The target is a bacterial cold-shock protein.

Target sequence: MATGTVKWFNASKGFGFIASQDFPKDVFVHITAVKNAGLETLEEGQMVEFDAEPDRKDPSRTSAQNLKAI

Starting minibinder sequence: SNYILHELPIDASKESVKIRNLAEKILNGEKKVAVTLNLAGMELDIDTKAGNASVIVEDDFVLVEFEHDGKTYYLWIEAETFEPDLFLLEEQ

Computed backbone of the complex, before any changes:
Amino acid sequence: MATGTVKWFNASKGFGFIASQDFPKDVFVHITAVKNAGLETLEEGQMVEFDAEPDRKDPSRTSAQNLKAI
Amino acid sequence: SNYILHELPIDASKESVKIRNLAEKILNGEKKVAVTLNLAGMELDIDTKAGNASVIVEDDFVLVEFEHDGKTYYLWIEAETFEPDLFLLEEQ
Repeated sequence: MATGTVKWFNASKGFGFIASQDFPKDVFVHITAVKNAGLETLEEGQMVEFDAEPDRKDPSRTSAQNLKAI
Repeated sequence: SNYILHELPIDASKESVKIRNLAEKILNGEKKVAVTLNLAGMELDIDTKAGNASVIVEDDFVLVEFEHDGKTYYLWIEAETFEPDLFLLEEQ
């Protein structure tokens, strides 16, 4: 589990990024992960907990799973 | 700092073949892609080998994050239609 702050999220396009001190690059978040957490969207500045998983296509990127608003 | 994601008005009709080819390569698992696109009045060089671009693949879209003139852009391409959108990330 890592923590971060939502940098921005575009619900109509279904993606955004989380800034976290635990990772050198911003963490990608897909709207599916947001909906799986029981949320409709994310707001800039919102604090979240998440599991960071390497992207299967580009392991230099990480994606957020198991989101929890905090 | 606040961030603003600006959707840039684009006419991608002249680049439609290049955009489709880029998205198909990425969807097929190619990690090394390079293309030059003329969008929003800019000549955008996207090259994952040169380190100025990275790709993210989802079931519903392909996303390309890249740098141009010291600014961060996102090229979003819908997976079913290959319709693109271009975004500029601005830090305030």

Nothing here was measured in an experiment: the structures and all effects on binding are computed predictions.

## Design 1: S54R + W76R

S54R + W76R is predicted to be tolerated, with no clear change in binding. On binder strand 4, R54 reaches target K25 and the backbone of target D26. On strand 6, R76 keeps tryptophan's contacts with target K13 and F15. Elsewhere, a salt bridge forms to target K13 while another to target R61 disappears. The starting design remains the template, the best sequence so far, on which new substitutions are made.

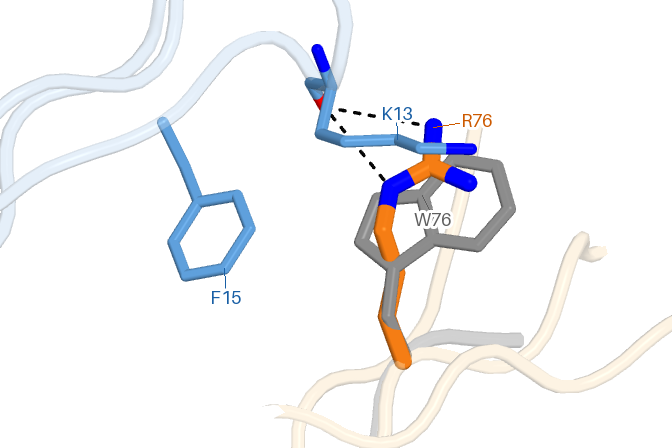
W76R beside target K13 and F15, with the old side chain gray, the new one orange and target residues blue. In every panel, a dashed line is a polar contact in that particular model; the description keeps to bonds found in a majority of the models.

## Design 2: F61M + L63P

Predicted binding is weaker with F61M + L63P. Both strand 5 positions lie against the target's aromatic residues, and M61 loses target F28 while P63 loses target F17. Proline also lacks the backbone NH used in strand pairing, so it may disturb the sheet, though its effect is not isolated.

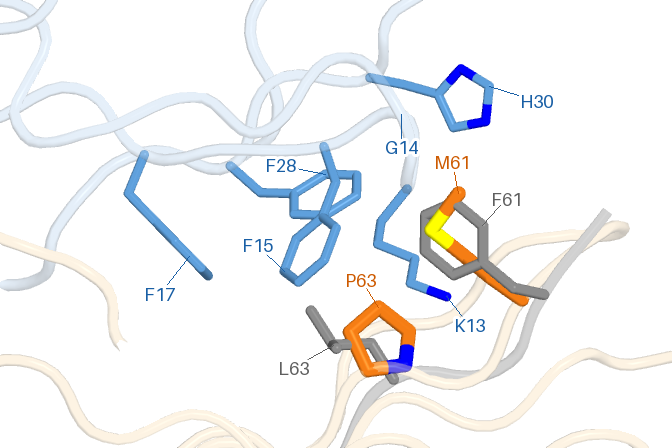
F61M + L63P with target F15, F17, F28 and H30.

## Design 3: L5F + E65L + F87L

L5F + E65L + F87L gives a predicted loss. Binder F5 still meets target W8, and L87 trades target K13 for W8 and F15, but uncharged L65 cannot keep the salt bridge to target R61. The binder shifts, and its N-terminus lets go of target E44. Any of these changes could contribute.

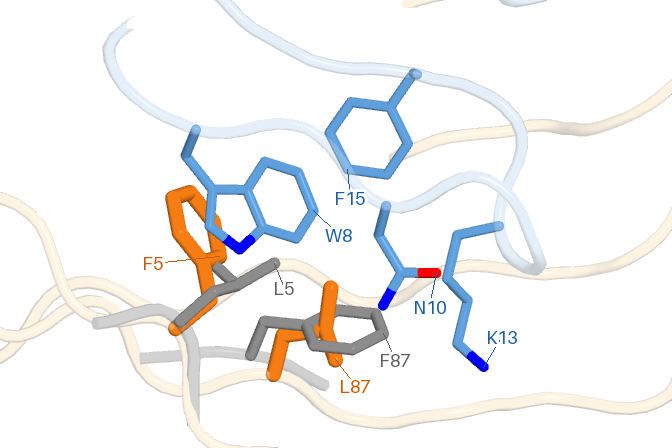
L5F + F87L near target W8, N10, K13 and F15.

## Design 4: N2K + E58T

N2K + E58T is predicted to be advantageous and becomes the template. Where binder N2 rested against target E44, K2 makes a backbone hydrogen bond; binder S1 also bonds to that glutamate, while Y3 ceases to. In the loop after strand 4, T58 retains contact with target F28 and H30. The rearranged N-terminus is a plausible cause, but neither substitution is tested alone.

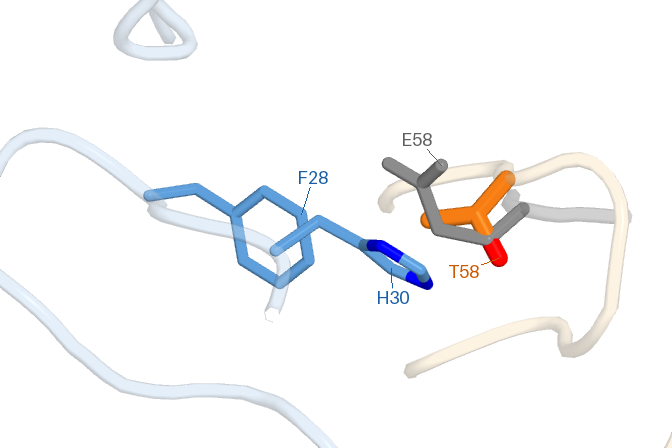
E58T next to target F28 and H30.

## Design 5: Y3V

The Y3V design is predicted to bind more weakly. On strand 1, tyrosine spans target K7 and W8, whereas valine reaches only K7. The hydrogen bonds from binder S1 and K2 to target E44 also vanish, suggesting that the large ring helps position the whole N-terminus.

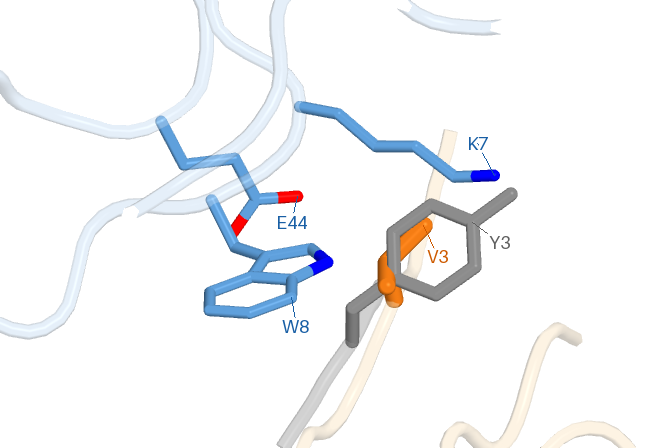
Y3V with target K7, W8 and E44.

## Design 6: V55I

V55I leaves predicted binding about the same and is not kept. On strand 4, valine only grazes target D55 and K57, and isoleucine is similarly distant from target D55 and D58. The extra carbon apparently finds little to engage.

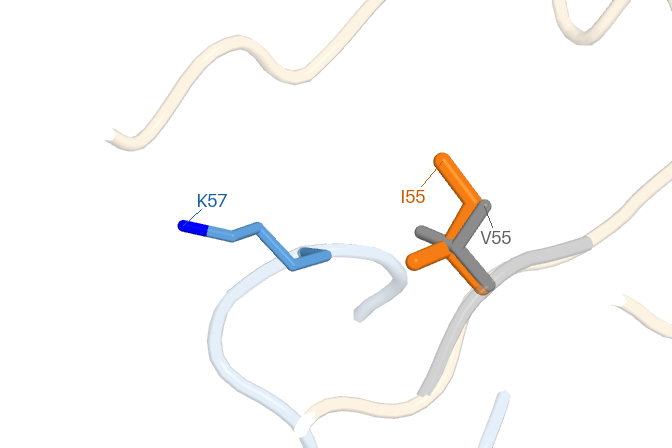
V55I near target K57.

## Design 7: F61N

F61N brings a predicted gain and joins the template. Phenylalanine lay against target F15, F28 and H30, yet asparagine has no lasting contact at all. Instead, binder W76 now reaches target F28 and H30, and binder L5 reaches target K13. Removing the ring may let the rest of the sheet settle more favorably: a residue with extensive contacts is not necessarily the best one for its position.

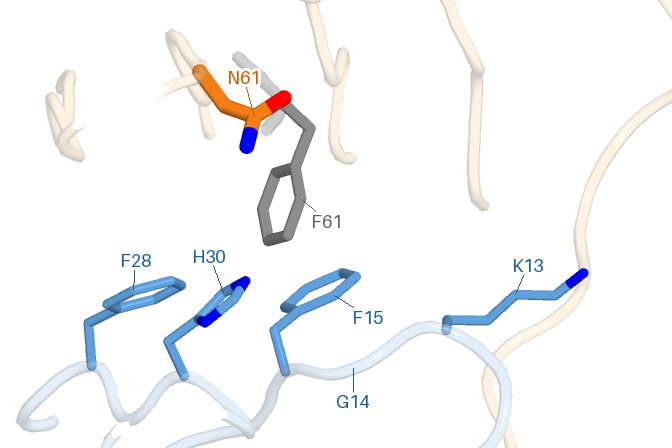
F61N beside target F15, F28 and H30.

## Design 8: S54R + N61F + E90V

S54R + N61F + E90V is predicted to be damaging. Binder R54 exchanges serine's hydrogen bond to target R61 for one to the backbone of target D26. Binder F61 regains its aromatic partners, and position 90 stays off the interface. Links from binder L5 and E7 to target K13, and from L27 to target K57, are lost. Undoing the previous substitution plausibly contributes.

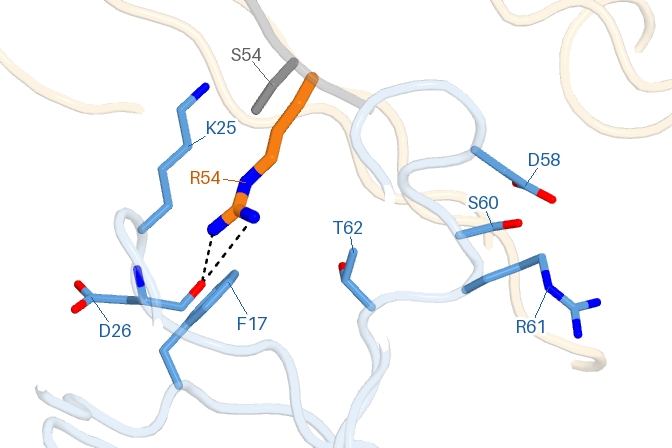
S54R among target K25, D26 and R61.

## Design 9: V55I

On the present template, V55I produces a predicted loss. Valine now nestles against target K57 and D58 and makes a backbone hydrogen bond to D58. Isoleucine keeps only that bond, and binder W76 loses target F15, F28 and H30. The substitution tolerated in design 6 seems to fit poorly once this strand sits closer to the target loop.

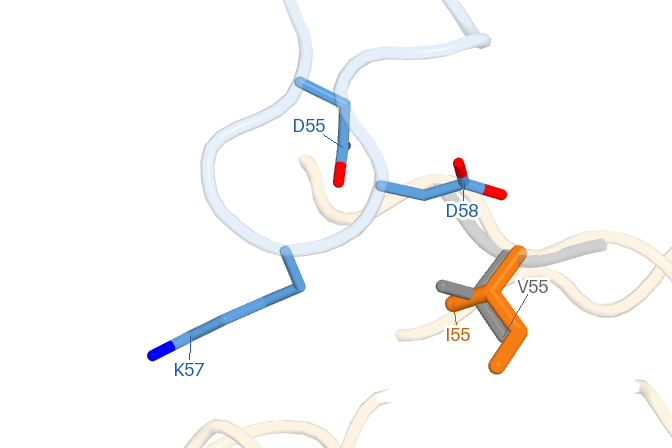
V55I with target D55, K57 and D58.

## Design 10: S54W + V55F + H68S

With S54W + V55F + H68S, predicted binding is weaker. Binder W54 touches target K25 and R61 but lacks serine's hydrogen bond to R61. Binder F55 keeps the backbone bond to target D58 without valine's packing, and position 68 has no stable target contact either way. Bulky rings may suit this stretch of strand 4 poorly.

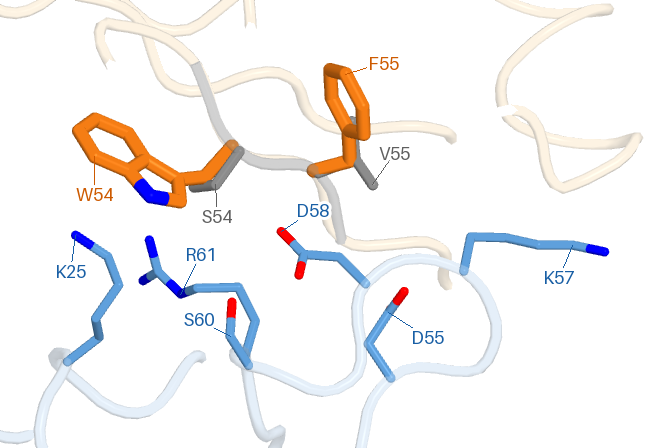
S54W + V55F near target K25, K57, D58 and R61.

## Design 11: V57W + T58Q + L63S

V57W + T58Q + L63S causes a large predicted loss. In the template, V57 makes a backbone hydrogen bond to target D55 and leans on target K57, T58 meets target F28, and L63 covers target F15 and F28. The variant cannot be placed reliably on the target, so its contacts are unknown. Crowding by tryptophan and the loss of leucine's hydrophobic surface are possible explanations.

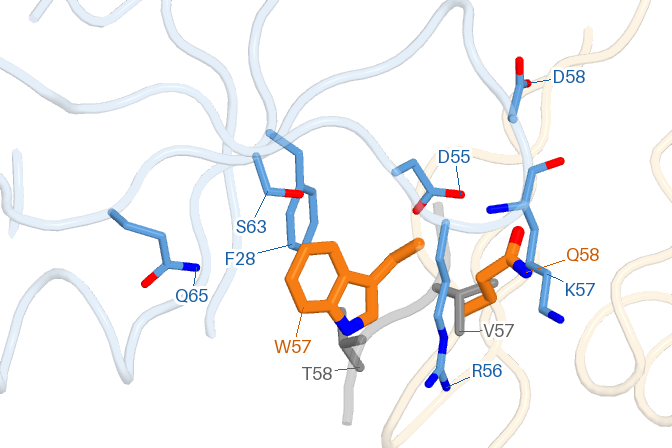
V57W + T58Q, overlaid on the template's pose, near target F28, D55 and K57.

## Design 12: L5I + L27Y + S54Q

Predicted binding is far weaker with L5I + L27Y + S54Q. Binder I5 holds target W8 and N10 but no longer reaches K13 or F15. In the binder's helix, Y27 loses the backbone hydrogen bond to target K57. Although Q54 bonds to target K25 and R61, its neighbor V55 releases target D58, and the binder's E7 salt bridge to target K13 breaks. Loosening separate parts of the interface together may explain the size of the loss.

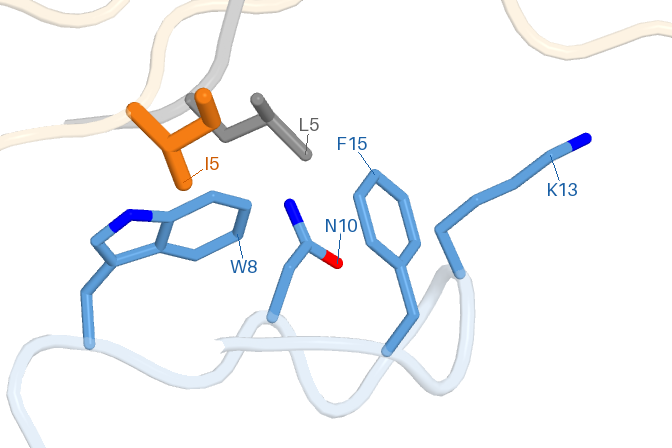
L5I beside target W8, N10, K13 and F15.

## Design 13: L27E

L27E is predicted to be damaging. The backbone hydrogen bond to target K57 persists, so the contacts do not explain the result. Placing an acid near that lysine yields no salt bridge.

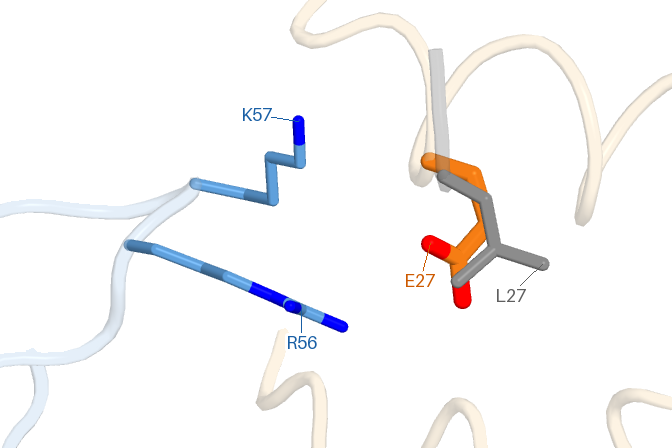
L27E near target R56 and K57.

## Design 14: L27G + L63Y

The L27G + L63Y design is predicted to bind much more weakly. Both positions keep their partners: target K57 for G27, and target F15 and F28 for Y63. The losses appear elsewhere, between binder L5, S54 and V55 and target K13, R61 and D58, respectively. Glycine may loosen the helix, or the larger tyrosine may displace the sheet.

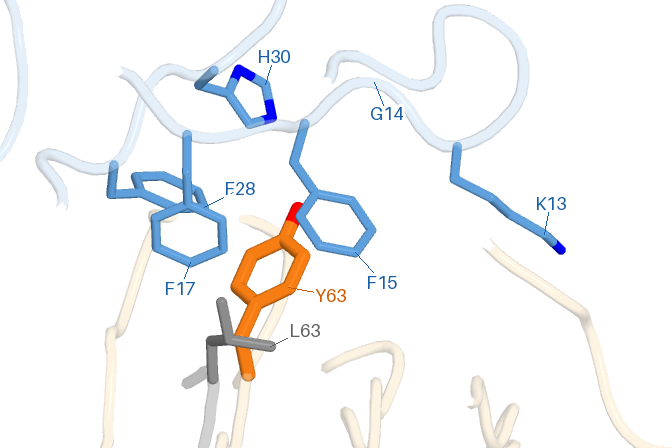
L63Y against target F15, F17 and F28.

## Design 15: T58W

T58W is predicted to be tolerated, and the template is unchanged. Threonine touches only target F28, while tryptophan adds target H30 and S63, including a hydrogen bond to H30. Binder D60 gains a salt bridge to target R56, but W76 loses target H30. The added contacts bring no clear net benefit.

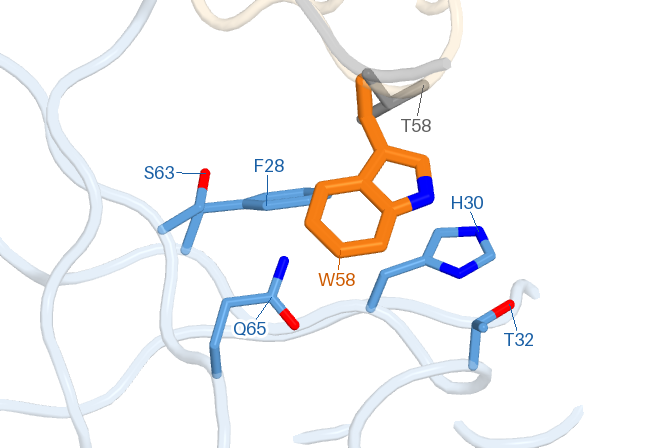
T58W with target F28, H30 and S63.

## Design 16: T58E + N61Y + W76R

The T58E + N61Y + W76R design is predicted to bind more tightly and becomes the template. Binder E58 and Y61 both lie against target F28 and H30, and E58 hydrogen-bonds to target S63. Binder R76 gives up tryptophan's aromatic contacts for a bond to the backbone of target K13, while D60 bonds to target H30. Tyrosine may take over the surface that tryptophan vacates, but the credit belongs to the combination.

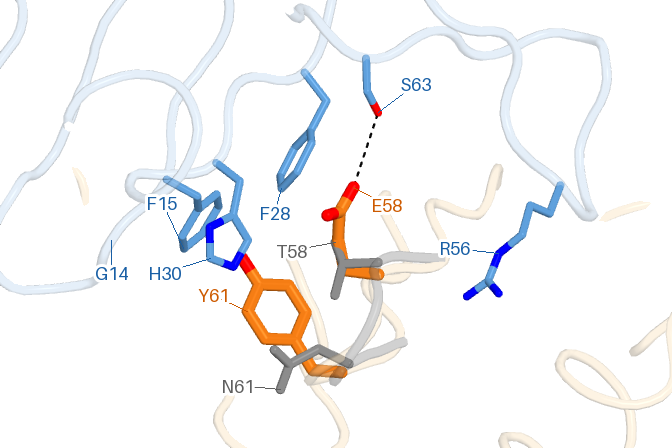
T58E + N61Y beside target F28, H30 and S63.

## Design 17: L27M + R76K

L27M + R76K results in a predicted loss. Binder M27 loses the backbone hydrogen bond to target K57, and K76 only brushes target K13. Lysine keeps the positive charge but may lack the reach and hydrogen-bonding geometry of arginine. Either substitution could be responsible.

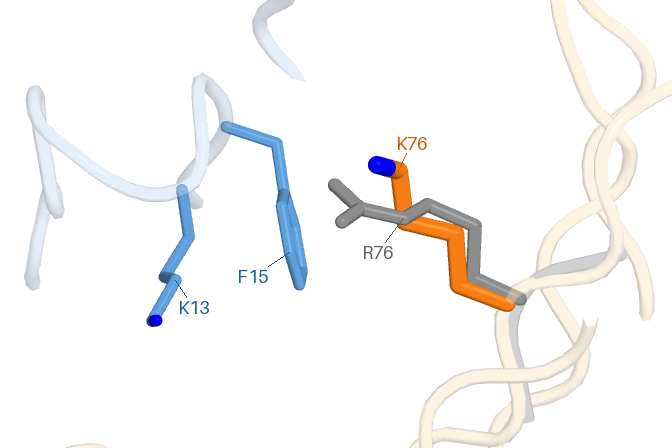
R76K near target K13 and F15.

## Design 18: Y61F

Y61F weakens predicted binding. Without the hydroxyl, the ring keeps target F28 and H30 and adds F15, while binder L5 loses target K13 and F15. No target hydrogen bond is seen for the tyrosine, so its advantage may be indirect. As design 7 also suggests, phenylalanine here seems to draw the interface into an arrangement less favorable for strand 1.

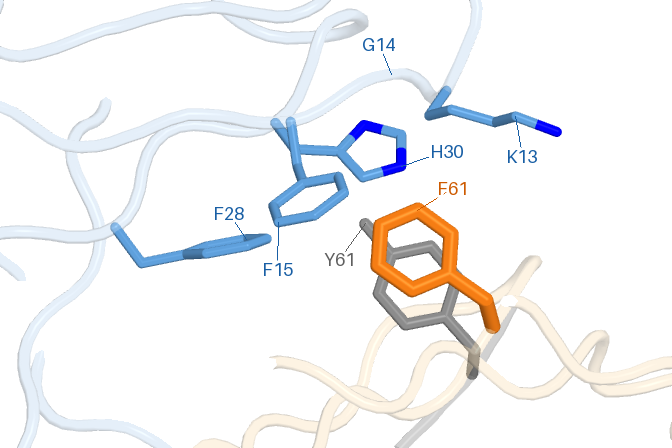
Y61F with target K13, F15, F28 and H30.

## Design 19: V55N

V55N is predicted to be neutral and is not carried forward. Asparagine preserves the backbone hydrogen bond to target D58, although packing there and the bond from binder E58 to target S63 are lost. Isoleucine also kept that backbone bond in design 9, so side-chain shape may matter here more than hydrophobicity.

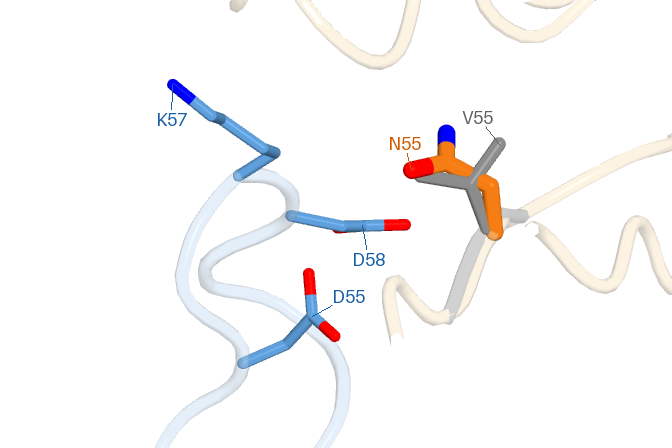
V55N beside target D55, K57 and D58.

## What the predictions favor

Design 16 is the best overall, with a confidently modelled interface and far stronger predicted binding than the start. Its net substitutions are N2K + F61Y + W76R, since position 58 has returned to glutamate.

Final sequence: SKYILHELPIDASKESVKIRNLAEKILNGEKKVAVTLNLAGMELDIDTKAGNASVIVEDDYVLVEFEHDGKTYYLRIEAETFEPDLFLLEEQ

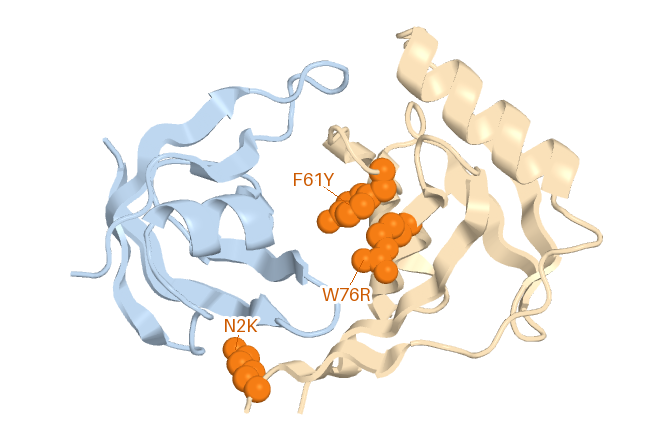
The final complex, with the target pale blue, the binder pale orange and side chains that differ from the start as orange spheres.

The predictions favor a hydrophobic sheet covering the target's exposed W8, F15, F17 and F28. Binder Y3, L5, I56, L63, Y74, F87 and L89 supply that surface. Tyrosine is preferred to valine at position 3, and every design replacing leucine at 5 or 63 fares worse, though always alongside other substitutions. At binder position 61, both tyrosine and asparagine are favored over phenylalanine, with tyrosine accompanied by E58 and R76 in the best combination.

Polar contacts surround this core. The binder's acidic E7, D59 and E65 pair with target K13, R56 and R61, respectively. Its small S54 hydrogen-bonds to target R61, D60 to target H30, and its N-terminus to target E44. Binder L27, V55 and V57 hold the target loop from D55 to D58 through backbone hydrogen bonds.

The predictions disfavor replacing binder L27, restoring phenylalanine at 61, and adding bulk at 54, 55 or 57 once strand 4 lies close to that loop, although much of the evidence on bulk comes from combined substitutions.